A lone tryptophan sits in a helix of YhcF, a GntR-family DNA-binding transcriptional regulator from Sporosarcina, at the site where a nanobody is modelled to bind. Nothing here was tested at the bench; all structures and effects on binding are computed predictions.

Target: MLEMDGEKPIYVQIAEWLEREIIDETLKTDAKVYSQYQLAELFNINPATAGKGLTILLDAELIYKKRGLGTFVSADARKKLLAKRKDRTLRRLVHELLDEAKLLGIEEEQLFQLIRAERKERL

Starting nanobody: QVQLQESGGGLVQAGGSLRLSCAASGNTDDILIMGWYRQAPGKEREFVAAIAKNGLTRYADSVKGRFTISRDNAKNTVYLQMNSLKPEDTAVYYCASDSREYWGQGTQVTVSS

Folding the sequences together gives this model.
């Protein structure tokens, strides 16, 4: 469901919705993707706005065009999206960890030792 | 090429219910959106409801809360459960796929007072 008065632009929300469809494999490799007009009808939005969302995925090579046939899911799309999610989430958590460590006065070497200790306990 | 066949129309008294079905056949793997439209005599065909492959739905304001669209992807079939029917719902109901690219022949729904 789109958030019409949310903080994210509608076209970003469209792009994220499509990415989730690829991640959860509702749209598999080489599957046909919604056109801007299909998205506009489904979400009751301007086709140009839906088109901006599709362009995000096209520019990231998550989807590709076949002339006269439409737009389709790229072979590596899901792999790229999963890798991007892992990287973004891990980087955010590390950033939060470093902020807390700075607040507590924990030096970098102390932080590395803590990570190693926690890793060993989780085996 | 996709072929759509509606069924389930008929005559019903106001306040009653009907369930429409639309079976899709042919090259159905690429069907992303299925929906229902209706056309009353002398009026333009109007949107009723749509459902995406992942189950996301949209309804016209005039039918919200009374109609429910659902989809069985394994059978390539979409359903429209129409409850609390009104005389104003009288129309020929058309199944459509992929934002009006393919259409069925229509099924008559008549709601008597």
């Amino acid at each position: 469901m789109l958030e019409m008065d949310g903080e994210k632009p509608i076209y970003v929300q469209i792009a994220e919705w499509l990415e989730r469809e690829i991640i959860d494999e509702t749209l598999k490799t080489d599957a046909k993707v919604y056109s801007q007009y299909q998205l506009a009808e489904l979400f009751n939005i301007n086709p140009a706005t839906a088109g901006k969302g599709l362009t995000i995925l096209l520019d990231a090579e998550l989807i590709y065009k076949k002339r006269g046939l439409g737009t389709f899911v790229s072979a590596d799309a899901r792999k790229k999206l999963l890798a991007k999610r892992k990287d973004r989430t891990l980087r955010r958590l590390v950033h939060e960890l470093l902020d807390e460590a700075k607040l507590l006065g924990i030096e970098e070497e102390q932080l590395f030792q803590l990570i190693r200790a926690e890793r060993k306990e989780r085996l | 090429q996709v072929q759509l066949q509606e069924s389930g129309g008929g005559l019903v008294q106001a306040g009653g219910s009907l369930r429409l079905s639309c079976a899709a056949s042919g090259n159905t793997d690429d069907i992303l959106i299925m929906g229902w439209y209706r056309q009353a005599p002398g009026k333009e065909r109007e949107f009723v409801a749509a459902i995406a492959k992942n189950g996301l739905t949209r309804y016209a304001d005039s039918v919200k809360g009374r109609f429910t669209i659902s989809r069985d992807n394994a059978k390539n079939t979409v359903y429209l459960q129409m409850n609390s029917l009104k005389p104003e719902d009288t129309a020929v109901y058309y199944c459509a796929s992929d934002s009006r690219e393919y259409w069925g022949q229509g099924t008559q729904v008549t709601v008597s007072s």

Numbering runs sequentially along each chain, not by an antibody scheme. On the target, W17, E21, Q38, E41, L42 and F43 lie in helices, while T26, K32, V33, Y34 and N44 lie in loops. Substitutions are always in the binder, and each mutant is built from and compared with the incumbent, the best design so far.

## Mutant 1

Binder I33 rests against target Y34 and Q38, and L56 against target W17, L42 and F43. Binder N54 and D98 hydrogen-bond to target E21 and Q38 respectively. With I33→E, N54→T, L56→E and D98→L, does the binder become less sticky?

Yes, it is predicted to be far less sticky, and no reliable complex emerges. Placing charges against hydrophobic surface is probably costly, though no single substitution can be blamed.

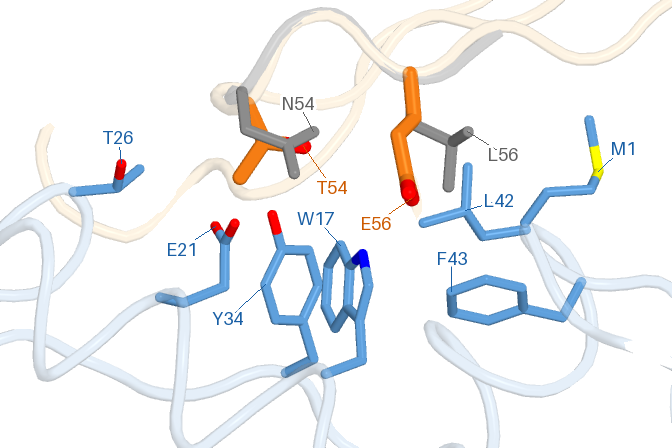
L56→E and N54→T are laid onto the incumbent's pose near target W17, E21, L42 and F43, with old side chains gray, new ones orange and target residues blue. In every panel, a dashed line is a polar contact in that particular model; the text counts only contacts that most of the models share.

## Mutant 2

Binder D30 grazes target K32. In CDR3, D98 hydrogen-bonds to target Q38, while S99 hydrogen-bonds and R100 forms a salt bridge to target E41. Is it true that D30→R, D98→I, S99→G and R100→F would impair recognition?

True; predicted recognition is severely impaired, and the binder's placement is uncertain. Removing these polar CDR3 side chains together may leave target E41 short of partners.

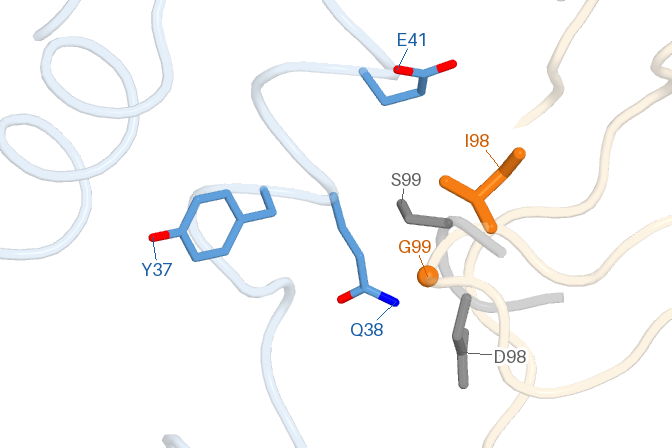
D98→I and S99→G appear beside target Y37, Q38 and E41.

## Mutant 3

Binder L32, in CDR1, lies against target V33 and Y34. How does L32→Y rate as a modification?

Very harmful to binding, most likely. The model finds no convincing arrangement, perhaps because a rigid aromatic ring cannot fit this loop surface as leucine does.

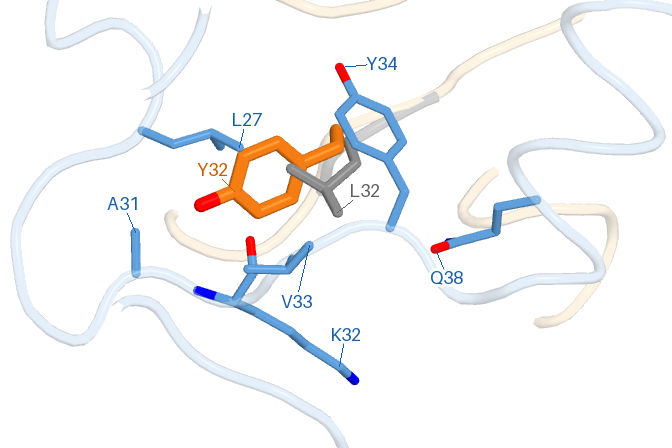
L32→Y is laid onto the incumbent's pose near target K32, V33 and Y34.

## Mutant 4

Binder I33 touches target Y34 and Q38, K53 brushes target T26 and Y34, and L56 covers target W17, L42 and F43. Binder R58 hydrogen-bonds to the target's E41 backbone and touches its L42 and N44. Are I33→L, K53→R, L56→V and R58→P together affinity-enhancing, affinity-reducing or affinity-neutral?

Strongly affinity-reducing, by prediction, with no dependable binding geometry. Proline cannot supply arginine's hydrogen bond and may distort the backbone, but its effect is not isolated.

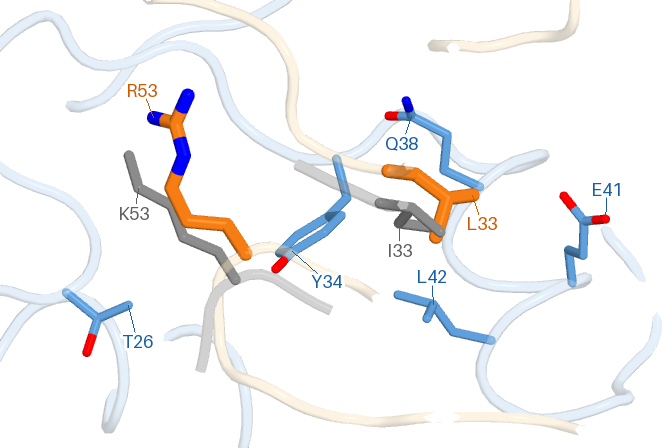
I33→L and K53→R are shown with target T26, Y34, Q38 and L42.

## Mutant 5

Binder S99 sits against target Q38 and hydrogen-bonds to target E41. What is the verdict on S99→K?

Detrimental in the model, which no longer places the binder with confidence. A lysine near a glutamate sounds attractive, but this position may lack room for a long side chain.

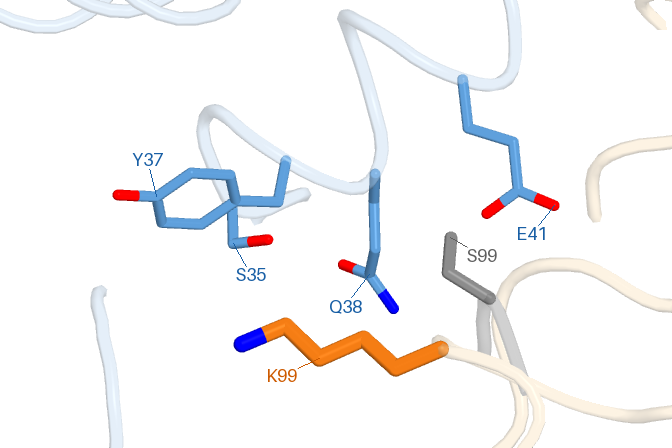
S99→K appears near target Y37, Q38 and E41.

## Mutant 6

Binder I33 contacts target Y34 and Q38, R58 reaches target E41, L42 and N44, and D98 and S99 hydrogen-bond to target Q38 and E41 respectively. Do I33→V, R58→Q, D98→E and S99→G make the binder less sticky?

Yes, much less sticky, according to the prediction. No trustworthy complex remains to explain why, although losing a positive charge near target E41 could contribute.

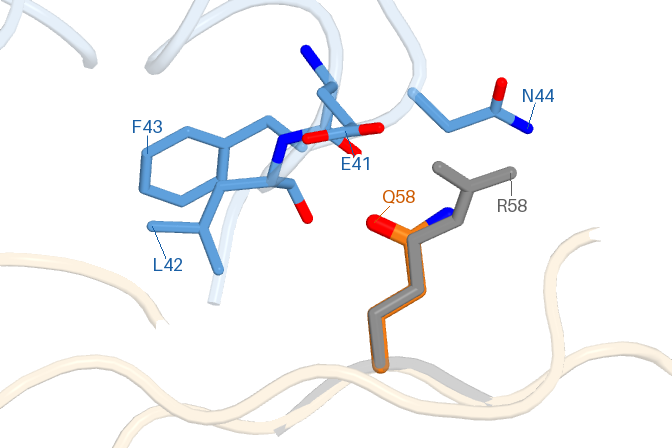
R58→Q is laid onto the incumbent's pose beside target E41, L42 and N44.

## Mutant 7

Binder L56, in CDR2, meets the hydrophobic patch of target W17, L42 and F43. Would L56→I impair recognition?

It would, the model predicts, and the docking becomes uncertain. Isoleucine is as large as leucine but branches nearer the backbone, so shape seems to matter as well as hydrophobicity.

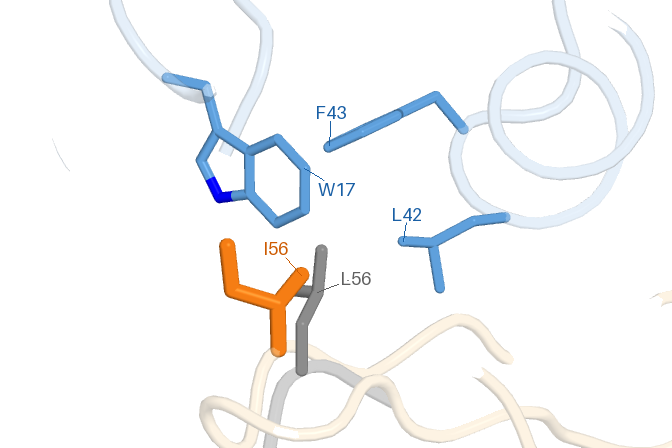
L56→I faces target W17, L42 and F43.

## Mutant 8

Binder L32 touches target V33 and Y34, and K53 skims target T26 and Y34. Binder R58 and S99 both hydrogen-bond to target E41. How do L32→V, K53→Q, R58→N and S99→Y rate?

Very harmful, most likely, with no credible modelled complex. Shorter side chains at 32 and 58 and added bulk at 99 are all plausible causes.

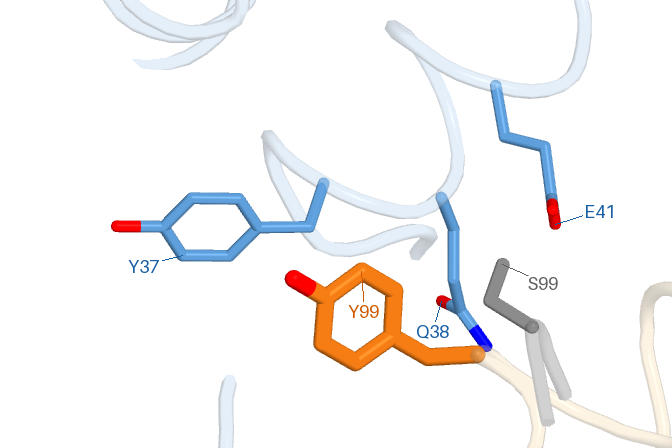
S99→Y is laid onto the incumbent's pose near target Y37, Q38 and E41.

## Mutant 9

Binder L32 leans on target V33 and Y34. In which affinity category does L32→I belong?

Affinity-reducing, and by a large predicted margin, with no settled placement. Since both tyrosine and leucine's own isomer fare badly, this loop surface appears to need leucine's particular shape.

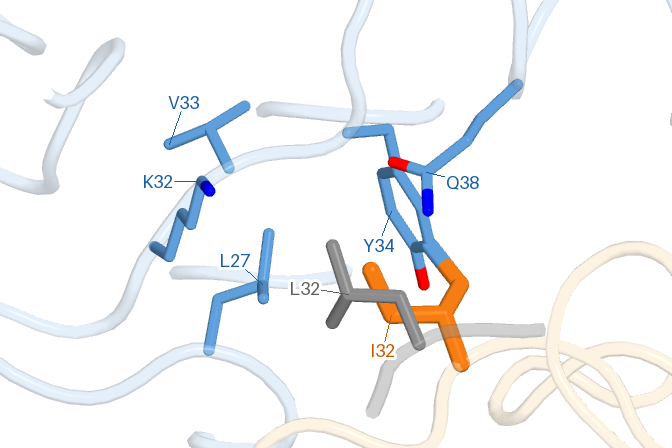
L32→I is shown against target K32, V33 and Y34.

## Mutant 10

Binder I33 nestles against target Y34 and Q38. What is the verdict on I33→L?

Highly beneficial in the prediction, and this mutant becomes the incumbent. L33 keeps target Q38 and exchanges target Y34 for E41 and L42. Elsewhere, binder K53 gains a backbone hydrogen bond with target Y34, and S99 bonds to the target's Q38 backbone.

Moving the branch outward probably lets the side chain reach along the helix and the neighbouring loops settle. The same substitution was in mutant 4, where its companions evidently masked the benefit.

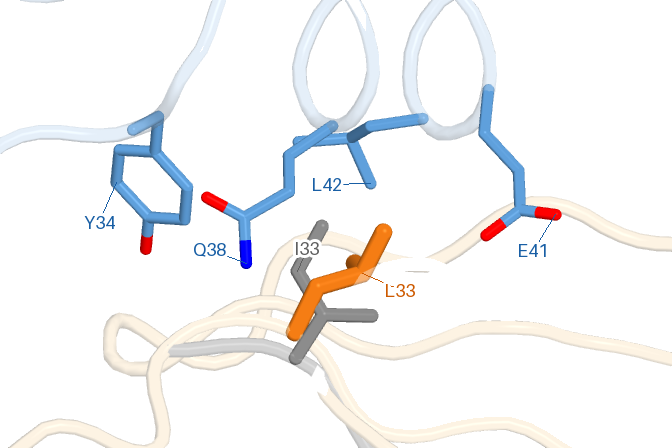
I33→L appears among target Y34, Q38, E41 and L42.

## Mutant 11

In the new incumbent, binder L56 still spans target W17, L42 and F43. Does L56→V make the binder less sticky?

Yes, predicted stickiness falls. V56 retains target W17 and L42 but loses F43, and a hydrogen bond gained between binder D98 and target Q38 does not compensate. Taken with isoleucine's result, this suggests that branching near the backbone covers the patch poorly.

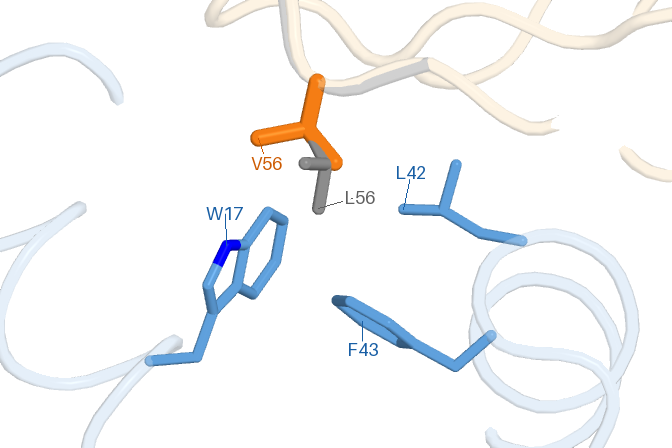
L56→V is drawn with target W17, L42 and F43.

## Mutant 12

Binder L33 contacts target Q38, E41 and L42, and N54 hydrogen-bonds to target E21. Binder D98 grazes target Q38, whose backbone bonds to binder S99. Is it true that L33→K, N54→G, D98→N and S99→V would impair recognition?

True; the predicted impairment is large, and no clear binding mode survives. Charge in place of leucine's snug packing is one suspect, and branching at 99 another.

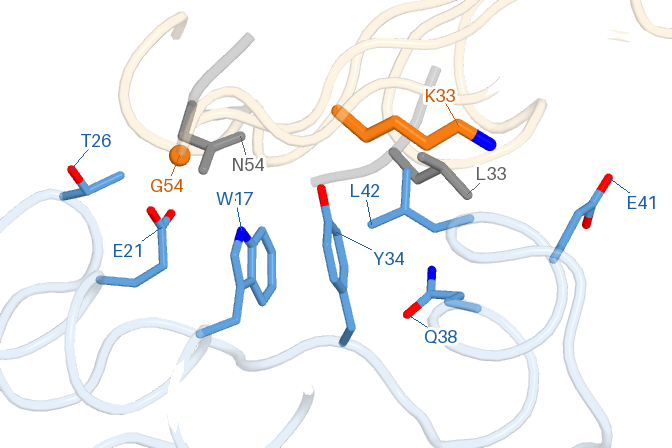
L33→K and N54→G are shown with target E21, Q38, E41 and L42.

## Mutant 13

Binder S99 hydrogen-bonds to the backbone of target Q38. How does S99→G rate?

Beneficial, most likely, and it joins L33 in the incumbent. G99 makes only glancing contact with target Q38 and E41, while the binder's framework residue Y37 now presses against target E41. Extra room or backbone freedom may outweigh the lost hydrogen bond, which would fit lysine's poor showing. Mutants 2 and 6 also carried this glycine, but alongside other substitutions and without L33.

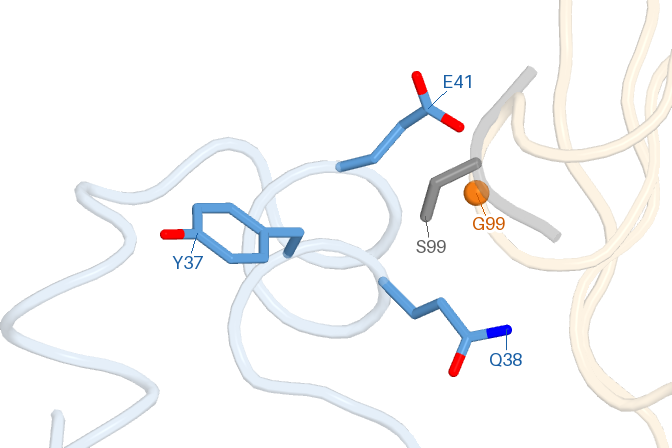
S99→G appears beside target Y37, Q38 and E41.

## Mutant 14

Binder A52, in CDR2, touches target Y34 and L42. Is A52→L affinity-enhancing, affinity-reducing or affinity-neutral?

Sharply affinity-reducing, the model predicts, and it cannot dock the mutant convincingly. Alanine's methyl group probably fills the available space, so a leucine would hold the surfaces apart.

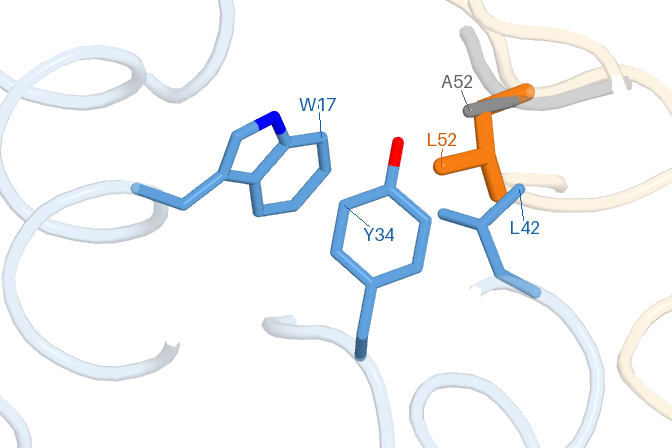
A52→L is laid onto the incumbent's pose among target W17, Y34 and L42.

## Mutant 15

Binder E101, in CDR3, has no lasting contact with the target. What is the verdict on E101→D?

Neutral, as predicted binding is about the same, and the incumbent stays. D101 also remains clear of the target, so shortening it while keeping its charge presumably matters little.

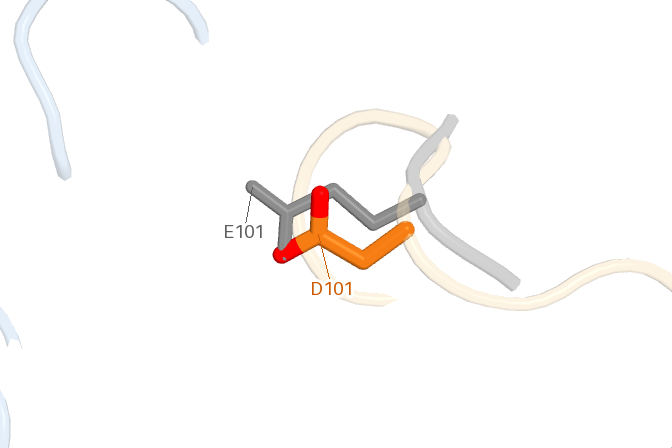
E101→D is shown with no target residue close enough to draw.

## Mutant 16

Binder L32 lies on target V33 and Y34, while K53 touches target T26 and forms a backbone hydrogen bond with target Y34. Binder N54 bonds to target E21, and R100 pairs with target E41. Do L32→T, K53→R, N54→Q and R100→T make the binder less sticky?

Yes, far less sticky in the model, with no reliable fit. Replacing L32 could suffice, judging from its single substitutions, but the salt bridge is removed too.

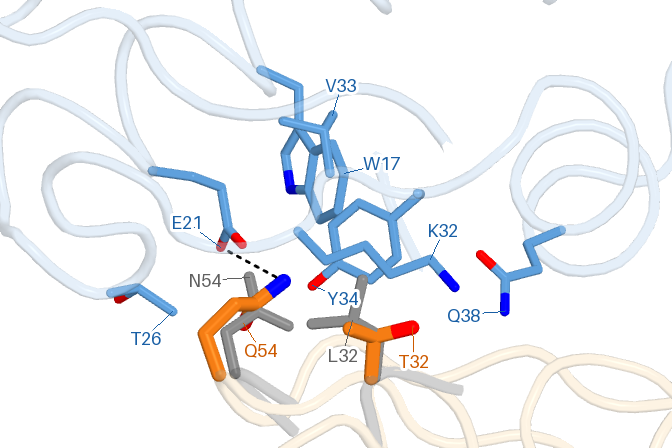
N54→Q and L32→T appear near target E21, V33 and Y34.

## Mutant 17

Binder D30 rests on target K32, and L33 on target Q38, E41 and L42. Binder N54 hydrogen-bonds to target E21, and R100 forms a salt bridge with target E41. Would D30→Y, L33→F, N54→T and R100→Q impair recognition?

Yes, predicted recognition suffers badly, and the complex is left in doubt. Phenylalanine may crowd the helix, and glutamine lacks arginine's charge, though these effects cannot be separated.

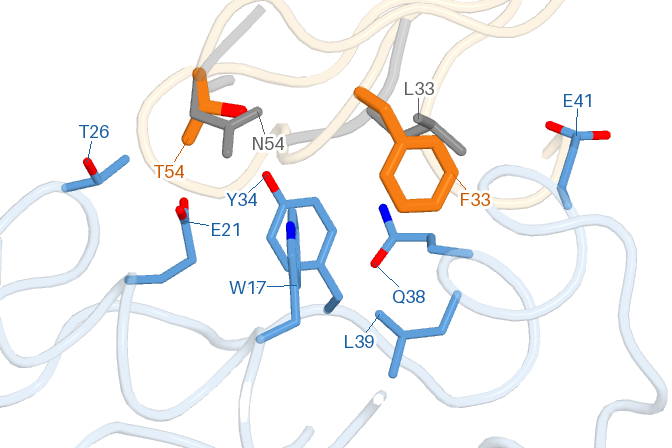
N54→T and L33→F are laid onto the incumbent's pose near target E21, Y34, Q38 and E41.

## Mutant 18

Binder I31 and E101 have no persistent target contacts, N54 hydrogen-bonds to target E21, and D98 only brushes target Q38. How do I31→L, N54→G, D98→I and E101→D rate together?

Beneficial, most likely, and all are carried forward. G54 hydrogen-bonds to target E21 through its backbone. I98 makes a backbone hydrogen bond with target Q38 and lies against target E41, which gains a salt bridge with binder R58. L31 and D101 stay off the target. Binder L33 and Y37 lose their packing against target E41, and A52 loses target L42.

Removing an acidic side chain near target E41 may help, but no substitution can claim the credit alone. G54 and I98 each appeared earlier in combinations that fared badly.

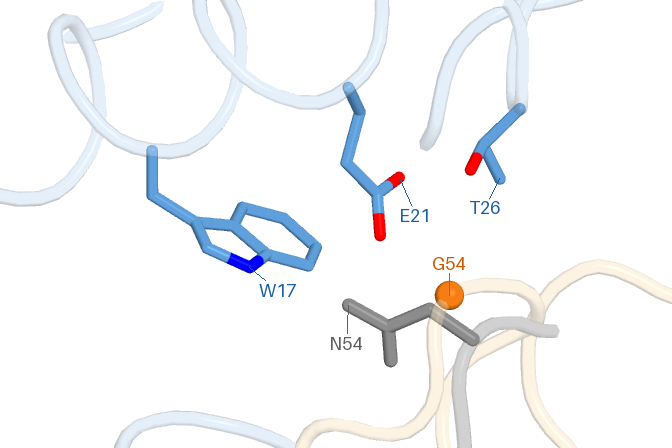
N54→G is shown with target W17, E21 and T26.

## What the target wants

The best design overall is mutant 18. It carries I31→L, I33→L, N54→G, D98→I, S99→G and E101→D, has a confidently modelled interface, and is predicted to bind far better than the starting nanobody.

Final nanobody: QVQLQESGGGLVQAGGSLRLSCAASGNTDDLLLMGWYRQAPGKEREFVAAIAKGGLTRYADSVKGRFTISRDNAKNTVYLQMNSLKPEDTAVYYCASIGRDYWGQGTQVTVSS

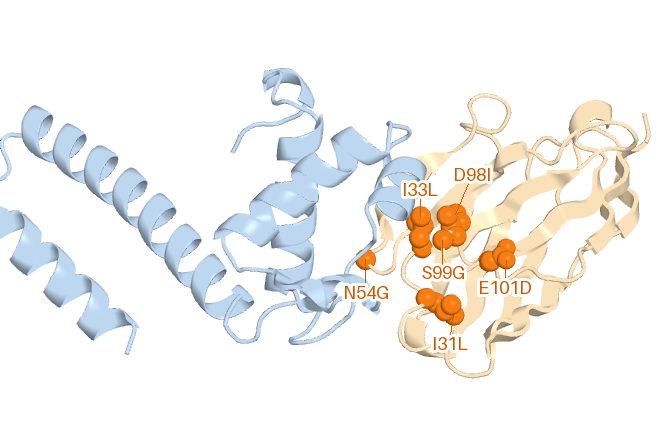
The whole final complex shows the target in pale blue and the binder in pale orange, with side chains that differ from the start as orange spheres.

The predictions favor leucine at three binder positions: 32 against target V33 and Y34, 33 against target Q38 and L42, and 56 across target W17, L42 and F43. Isoleucine does worse at each. They also favor small residues where space seems tight, with alanine at 52 and glycine at 99.

Around this core, the favored design meets target E41 with a hydrogen bond from binder Y37, a salt bridge from R58 and packing from I98. Backbone hydrogen bonds link binder positions 53, 54 and 98 to target Y34, E21 and Q38 respectively. Support for G54 and I98 comes only from a combination, and position 101 accepts either acidic residue.

The predictions argue against branching near the backbone at 32, 33 and 56, an aromatic ring at 32, and bulk at 52 or 99. Every mutant that replaces binder R58 or R100, or puts a charge at 33 or 56, also fares badly, so those changes are best avoided, although none was examined alone.